The starting design was a nanobody modelled against a bacterial glutaredoxin, lying across a surface of helices, strands and loops.

Target sequence: MDAQEQIREQITQSPVVLYMKGSPAMPQCGFSSTAVQLLRACGVREFVSVNVLESPEIRQGIKDFSNWPTIPQLYVKGEFVGGCDIMREMYASGELQQLLGGLGPN

Starting nanobody, numbered sequentially rather than by an antibody scheme: QVQLVESGGGLVQPRGSLRLSCAASGFTIRGRGMSWYRQAPGKEREMVSTITGYVGGTNYSDSVKGRFTISRDNAKNTVYLHMNSLKPEDTAVYYCNAKSPLDDPWGQGTQVTVSS

In silico complex, binder last:
Amino acid sequence: MDAQEQIREQITQSPVVLYMKGSPAMPQCGFSSTAVQLLRACGVREFVSVNVLESPEIRQGIKDFSNWPTIPQLYVKGEFVGGCDIMREMYASGELQQLLGGLGPN
Amino acid sequence: QVQLVESGGGLVQPRGSLRLSCAASGFTIRGRGMSWYRQAPGKEREMVSTITGYVGGTNYSDSVKGRFTISRDNAKNTVYLHMNSLKPEDTAVYYCNAKSPLDDPWGQGTQVTVSS
């Protein structure tokens, strides 16, 4: 299966999908840990996560998919939002809270 | 009905500058990531630059970093690529694209030719 096709399927699984190193319970990178904390601070208790350390193909594929060079990567309703730095800036401005308000696992 | 129209290309001398425009219709660019790509004859299409839908995060390919600047004007529903210090290697058709996972609209492209 083509990595781009896998990613298209993954980002439609939930309103909120996070590509990260590790899992929400056991993040394996400070940036990924911060992304999880920011989602929880916005009231998102459950979301789909994809651990890129389990697949080199997905790890490279998600960077190509978004034209963004780093992990983590947040997708909301199928749209790429940004990585850790963008999420942090959006949280400081209140935009992340607005974007994620009322979203959760469905 | 969804449409992207690139413009602003042309013939320019080395070390010259151009500004490309990508006007979107049929959808709003607000909140959406937008990218520029280019394709030279006989080569694969390559990413040039991207701008996120939020906070204005940007990324550039190594070949254009420091010389090109992507920007957006949500009120005009338009994305720009400011190209400085142009080189013959920058000769290509430039395309913009809304990097949407479900529908990836493409424009017609605009030709940039940097004379040798």

The structures and binding outcomes described here all came from computation, not from experiment.

The binder gathered around the target's loop residue Asn67, hydrogen bonding to it through Ser35, Tyr37 and Asn59 and resting Met47 and Thr50 against it. In CDR2, Thr52 and Asn59 lay on the target's Trp68, Val55 met its Glu89, and Tyr54 covered a nonpolar patch formed by its Val81, Met90 and Leu99. Arg32 in CDR1 made a salt bridge with target Glu79, and Pro101 in CDR3 sat against target Ile11 and Gly78. Each candidate was built from, and compared with, the best design so far, called the template.

The first candidate was K99Y in CDR3, where the lysine had only grazed the target's Asp64, Phe65, Asn67 and Glu79. The mutation likely disfavored complex formation. The tyrosine lay against target Phe65, Tyr75, Glu79 and Phe80, so closer contact did not translate into a better prediction. Losing a positive charge near two acidic residues may have cost more than the ring supplied.

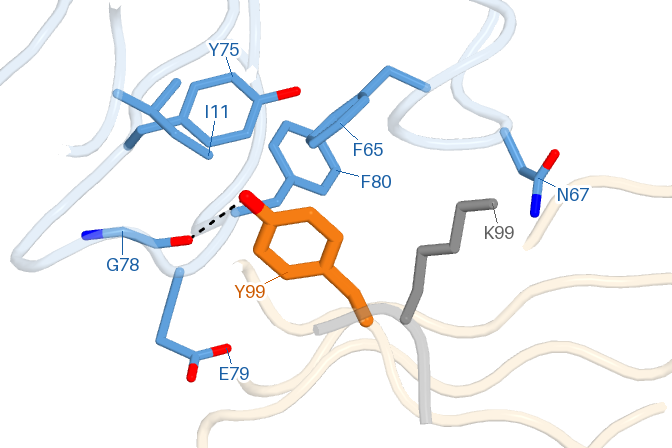
K99Y near target Phe65, Tyr75, Glu79 and Phe80, with the old side chain in gray, the new one in orange and target residues in blue. Only one of the repeated predictions is pictured each time, with dashes for its possible hydrogen bonds; only those that persist from model to model count as bonds in the text.

L102I rearranged a CDR3 leucine that had brushed the target's helical Thr12. It was predicted to leave the interaction with the target about where it was. The isoleucine kept no consistent contact, and the leucine had probably contributed too little to be missed.

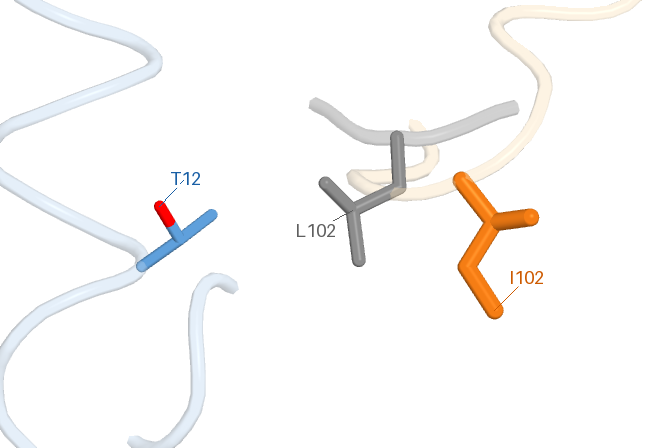
L102I beside target Thr12.

G57N put a polar side chain on a CDR2 glycine that had made faint contact with target Trp68 and Ile86. Our model estimated that it greatly diminished binding. No reliable arrangement of the complex emerged. An amide may have fitted poorly beside those two nonpolar residues, or the loop may have needed something smaller.

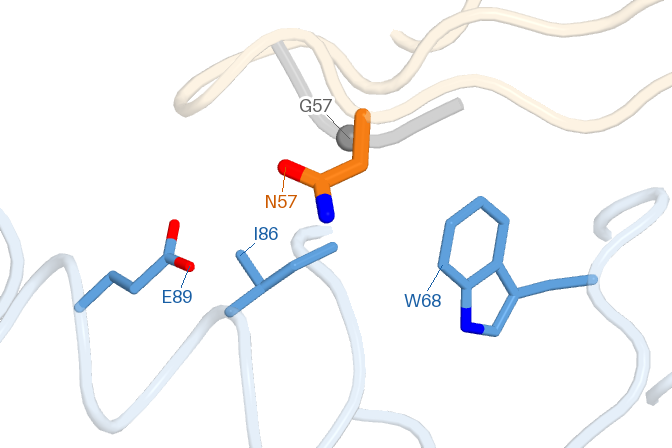
G57N with target Trp68, Ile86 and Glu89.

S35P+Y54R+N59S changed three binder contacts together. Ser35 and Asn59 had hydrogen bonded to target Asn67, Asn59 had also lain on target Trp68 and Pro69, and Tyr54 had covered the nonpolar patch. Predicted binding afterward was much weaker, and the binder could not be placed with confidence. Proline could have disturbed the fold, arginine brought charge to a greasy surface, and serine shortened a bonding side chain, but their effects could not be separated.

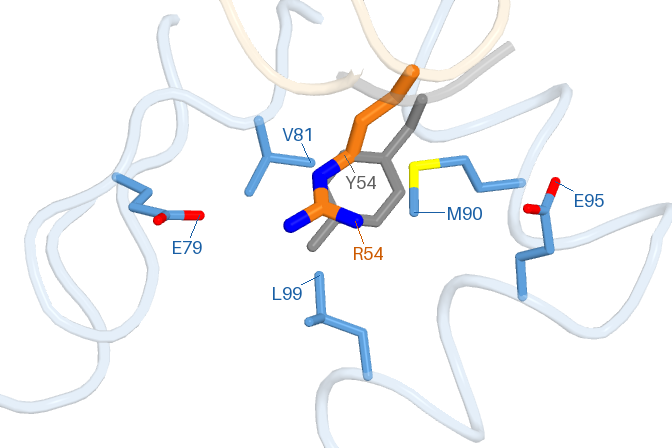
Y54R among target Val81, Met90, Glu95 and Leu99.

G57M returned to the glycine at the edge of target Trp68 and Ile86, this time with a long nonpolar side chain. In the model, this binder fell far short of the template, and its position on the target was uncertain. Since asparagine and methionine fared alike, size or backbone freedom seemed a likelier explanation than polarity.

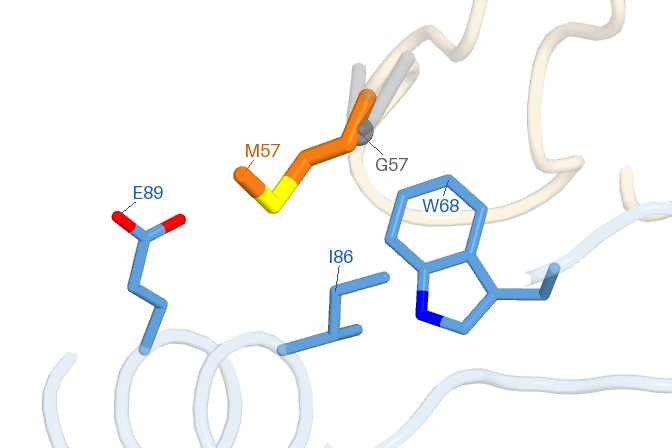
G57M with target Trp68, Ile86 and Glu89.

L102Y put an aromatic ring in place of the leucine that skimmed target Thr12. The mutation likely favored complex formation, and the candidate became the template. The tyrosine settled onto Thr12, as did the binder's Pro101, while its Val55 gained contact with target Ile86. A long, flat side chain apparently reached a helix surface that neither leucine nor isoleucine had covered well.

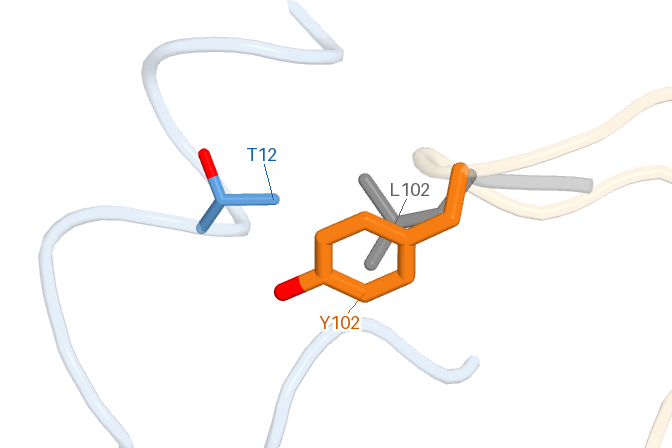
L102Y beside target Thr12.

R32Q+S35D+T50R was made on the Tyr102 template, where Arg32 leaned on target Glu79, Ser35 hydrogen bonded to target Asn67, and Thr50 pressed against that same asparagine. The combination was predicted to weaken the interaction severely. There was no dependable complex to inspect. Two new charges around Asn67 were a plausible cause, as was the loss of a positive charge beside Glu79, and no mutation could be blamed individually.

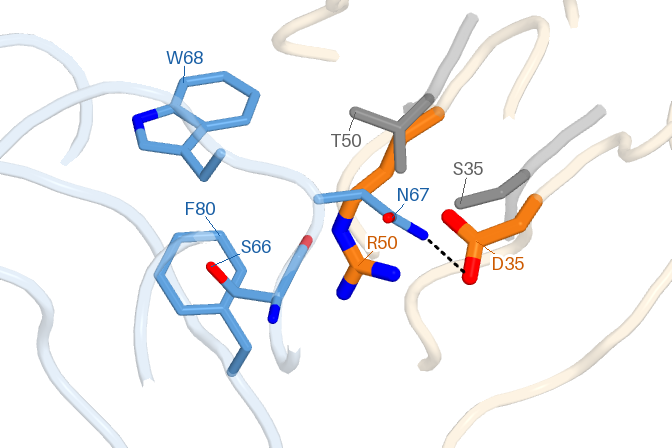
T50R and S35D around target Ser66, Asn67 and Trp68.

N59H replaced the CDR2 asparagine that bonded to the backbone of target Asn67 and rested on target Trp68 and Pro69. Our model estimated little change in binding, so the template stayed. Histidine kept the contacts with Trp68 and Pro69 but lost the hydrogen bond, and the binder's Lys99 came off target Phe65. Either that bond mattered little or the ring's packing made up for it.

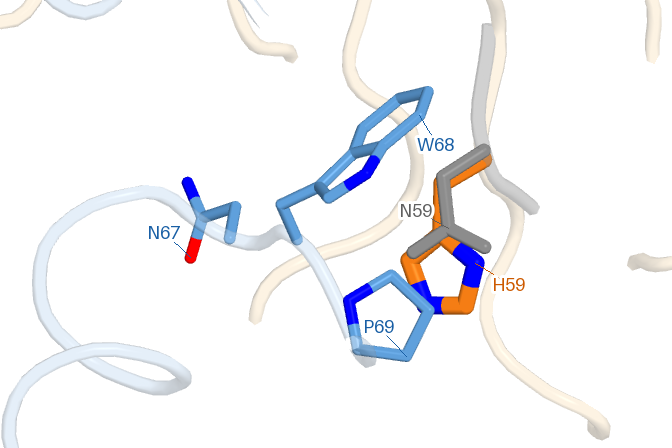
N59H against target Asn67, Trp68 and Pro69.

Y54D exchanged the CDR2 tyrosine, which in this template lay on target Met90 and Leu99, for a short acid. Computed binding was far weaker, with no trustworthy placement of the binder. Aspartate could not cover the patch as a ring did, and it would have brought a negative charge to nonpolar residues near target Glu95. The result suggested that the tyrosine was an anchor.

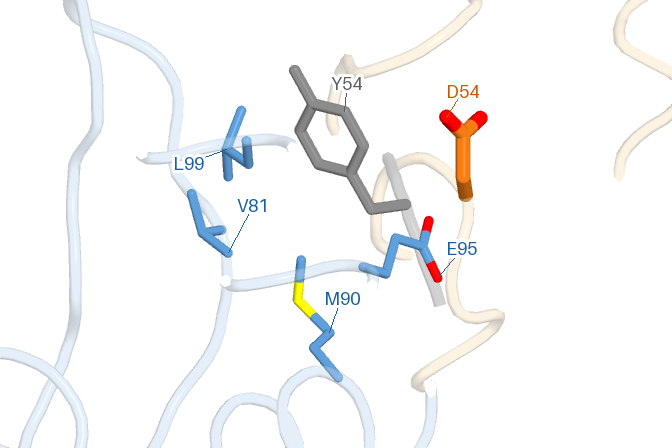
Y54D laid onto the template's pose, near target Val81, Met90, Glu95 and Leu99.

P101L altered the CDR3 proline that sat against the target's Arg8, Ile11, Thr12 and Gly78. This binder roughly matched the template in predicted binding and was not carried forward. Leucine kept contact with Ile11 and Gly78, and its backbone hydrogen bonded to Arg8. However, the binder's Tyr102 lost its hold on target Thr12 and its Val55 left target Ile86, so gains and losses may have cancelled.

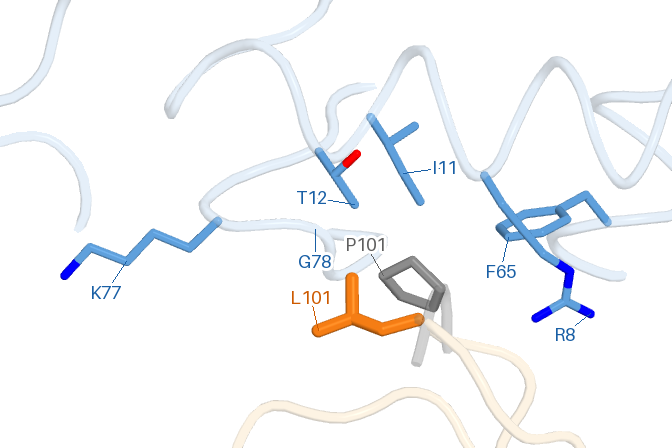
P101L among target Arg8, Ile11, Thr12 and Gly78.

S35K lengthened and charged the serine that hydrogen bonded to target Asn67. The mutation likely disfavored complex formation to a large degree, and the model found no convincing way to dock the binder. With several binder side chains already surrounding Asn67, there was probably little room for lysine. Proline and aspartate here had also accompanied steep predicted losses, although only in combinations.

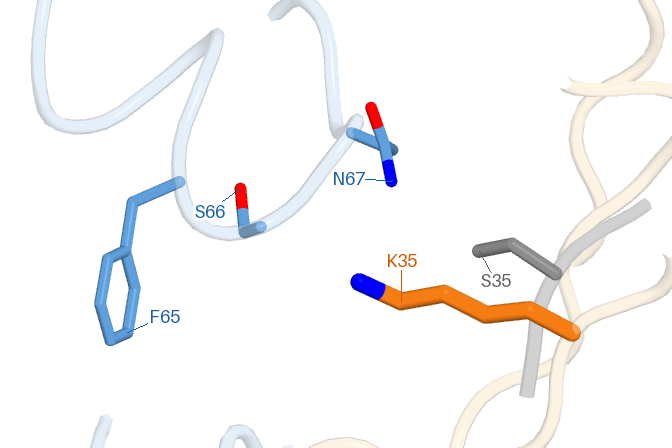
S35K near target Phe65, Ser66 and Asn67.

Y54R+P101V+Y102T touched both ends of the interface. Tyr54 had rested on target Met90 and Leu99, Pro101 on target Arg8, Ile11, Thr12 and Gly78, and Tyr102 on Thr12. The set was predicted to weaken the interaction. Arginine still lay on Met90 and Leu99, valine retained all of the proline's partners except Arg8, and the binder's Thr52 picked up target Phe80, but the new threonine made no lasting contact. Giving up two aromatic rings may explain the decline, though the mutations were not separated.

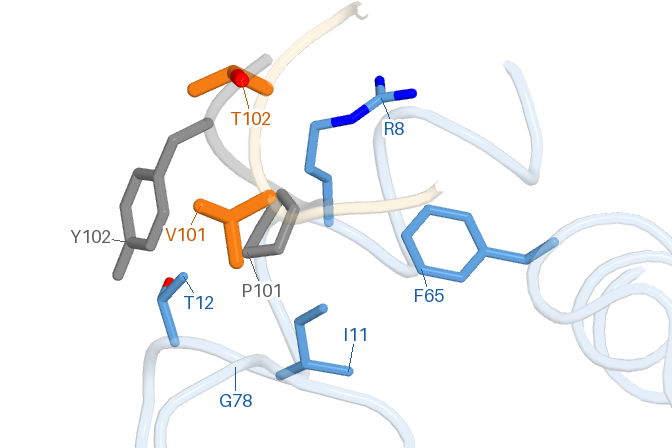
P101V and Y102T near target Arg8, Ile11, Thr12 and Gly78.

P101A trimmed the proline lying against target Arg8, Ile11, Thr12 and Gly78 to a methyl side chain. Our model estimated that it greatly boosted binding, and the candidate became the template, now carrying P101A+L102Y. Alanine stayed on Ile11 and Gly78 and formed a backbone-to-backbone hydrogen bond with the glycine. Proline lacks the amide hydrogen that other residues can donate, but leucine and valine had one and did not make this bond. Small size probably also mattered, letting the two backbones approach.

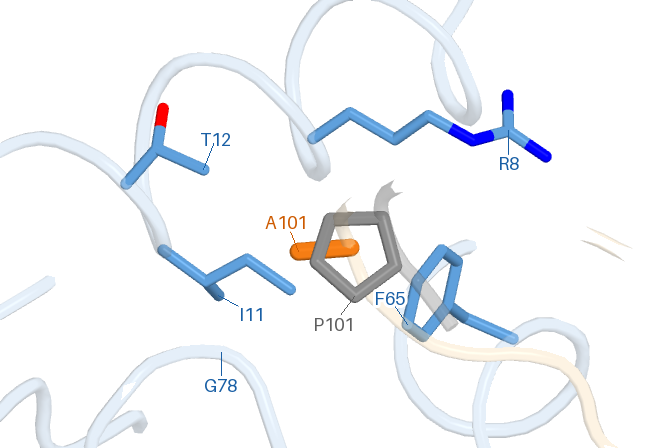
P101A among target Arg8, Ile11, Thr12 and Gly78.

G31Y+T50W+S100R enlarged one residue in each CDR. Gly31 had been at the fringe of target Glu79, Thr50 had pressed on target Asn67, and Ser100 had lightly touched target Arg8, Phe65, Gly78 and Glu79. Binding afterward was expected to be much weaker, and no well-defined complex was obtained. Tryptophan could have crowded Asn67, and the new arginine could have been repelled by Arg8, but neither idea was tested alone.

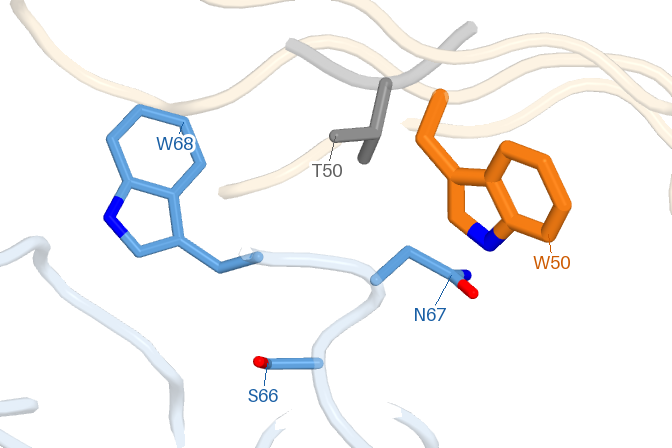
T50W near target Ser66, Asn67 and Trp68.

G31Y+V55Q+G57M replaced the glycine near target Glu79, the valine on target Glu89 and Met90, and the glycine near target Trp68 and Ile86. This binder badly underperformed the template in predicted binding, although it did take up a defined position. Tyrosine only grazed target Glu95, glutamine lay on Ile86, Glu89 and Met90 and hydrogen bonded to Glu95, and methionine reached Trp68 and Ile86. The backbone of the binder's Ala101 also bonded to target Arg8. These added contacts did not explain the loss, though G57M had already fared poorly on its own.

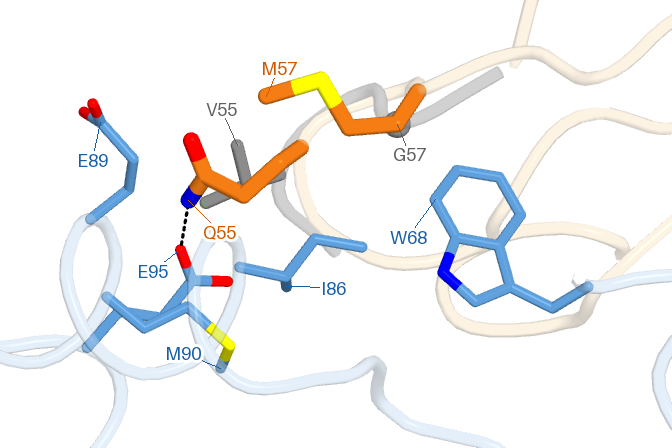
V55Q and G57M with target Trp68, Ile86, Glu89, Met90 and Glu95.

G31T+G33A+G57A gave small side chains to three glycines. The two in CDR1 had just reached target Glu79, and Gly57 had bordered target Trp68 and Ile86. Together the mutations likely favored complex formation, and all three entered the template. Ala57 nestled against Trp68 and Ile86, while Thr31 and Ala33 only skimmed target Glu79 and Phe80, respectively. The binder's Arg30 gained a salt bridge with target Glu95 and its Arg32 settled on Glu79, although its Val55 left target Met90. A methyl group may have filled a gap too tight to suit larger residues at position 57, and fewer glycines may have steadied the loops, but the credit belonged to the set.

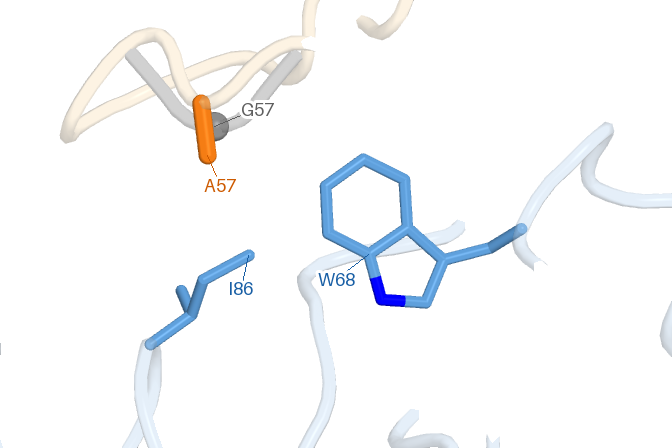
G57A against target Trp68 and Ile86.

A33E placed an acid at the CDR1 alanine that lightly touched target Phe80. It was predicted to weaken the interaction sharply, leaving the binder without a credible docked position. Glutamate was probably too large for the space, and its charge would have been unwelcome beside a phenyl ring and near target Glu79.

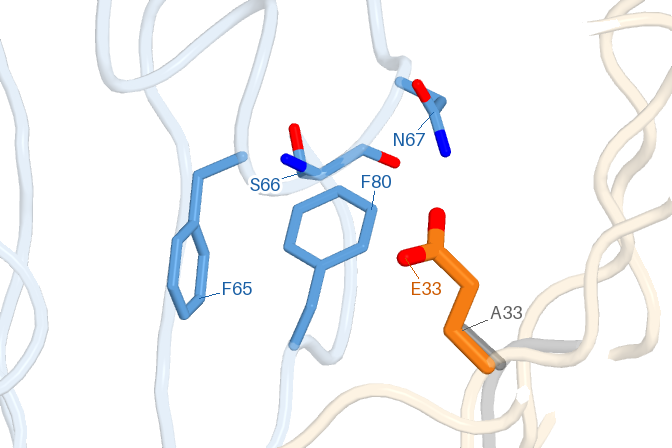
A33E near target Phe65, Ser66, Asn67 and Phe80.

The best design overall carried G31T+G33A+G57A+P101A+L102Y. Its predicted binding was far better than that of the starting nanobody, and its interface was modelled with confidence.

Final sequence: QVQLVESGGGLVQPRGSLRLSCAASGFTIRTRAMSWYRQAPGKEREMVSTITGYVGATNYSDSVKGRFTISRDNAKNTVYLHMNSLKPEDTAVYYCNAKSAYDDPWGQGTQVTVSS

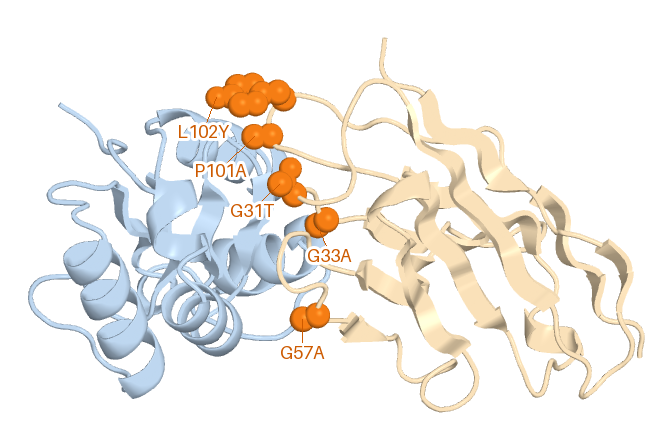
The whole final complex, with the target in pale blue, the binder in pale orange and the side chains that differ from the start as orange spheres.

The predictions favored a binder that enclosed the target's Asn67 with uncharged side chains: Ser35, Tyr37 and Thr50 as hydrogen bond partners, and Met47 for packing. Position 59 accepted either asparagine or histidine against target Trp68 and Pro69. Tyrosine suited position 54, over the target's Val81, Met90 and Leu99, and position 102, over its Thr12. Alanine was favored at 101, where the backbone could pair with target Gly78, and small residues at 33 and 57 belonged to the best combination. Arg30 and Arg32 supplied positive charges for target Glu95 and Glu79, and lysine was preferred to tyrosine at 99.

The predictions argued against lysine at 35, acids at 33 or 54, and asparagine or methionine at 57. Combinations that put bulk or charge at 50 also fared poorly. On this target, a close fit from modest side chains and a few well-placed rings was favored over simply adding contacts.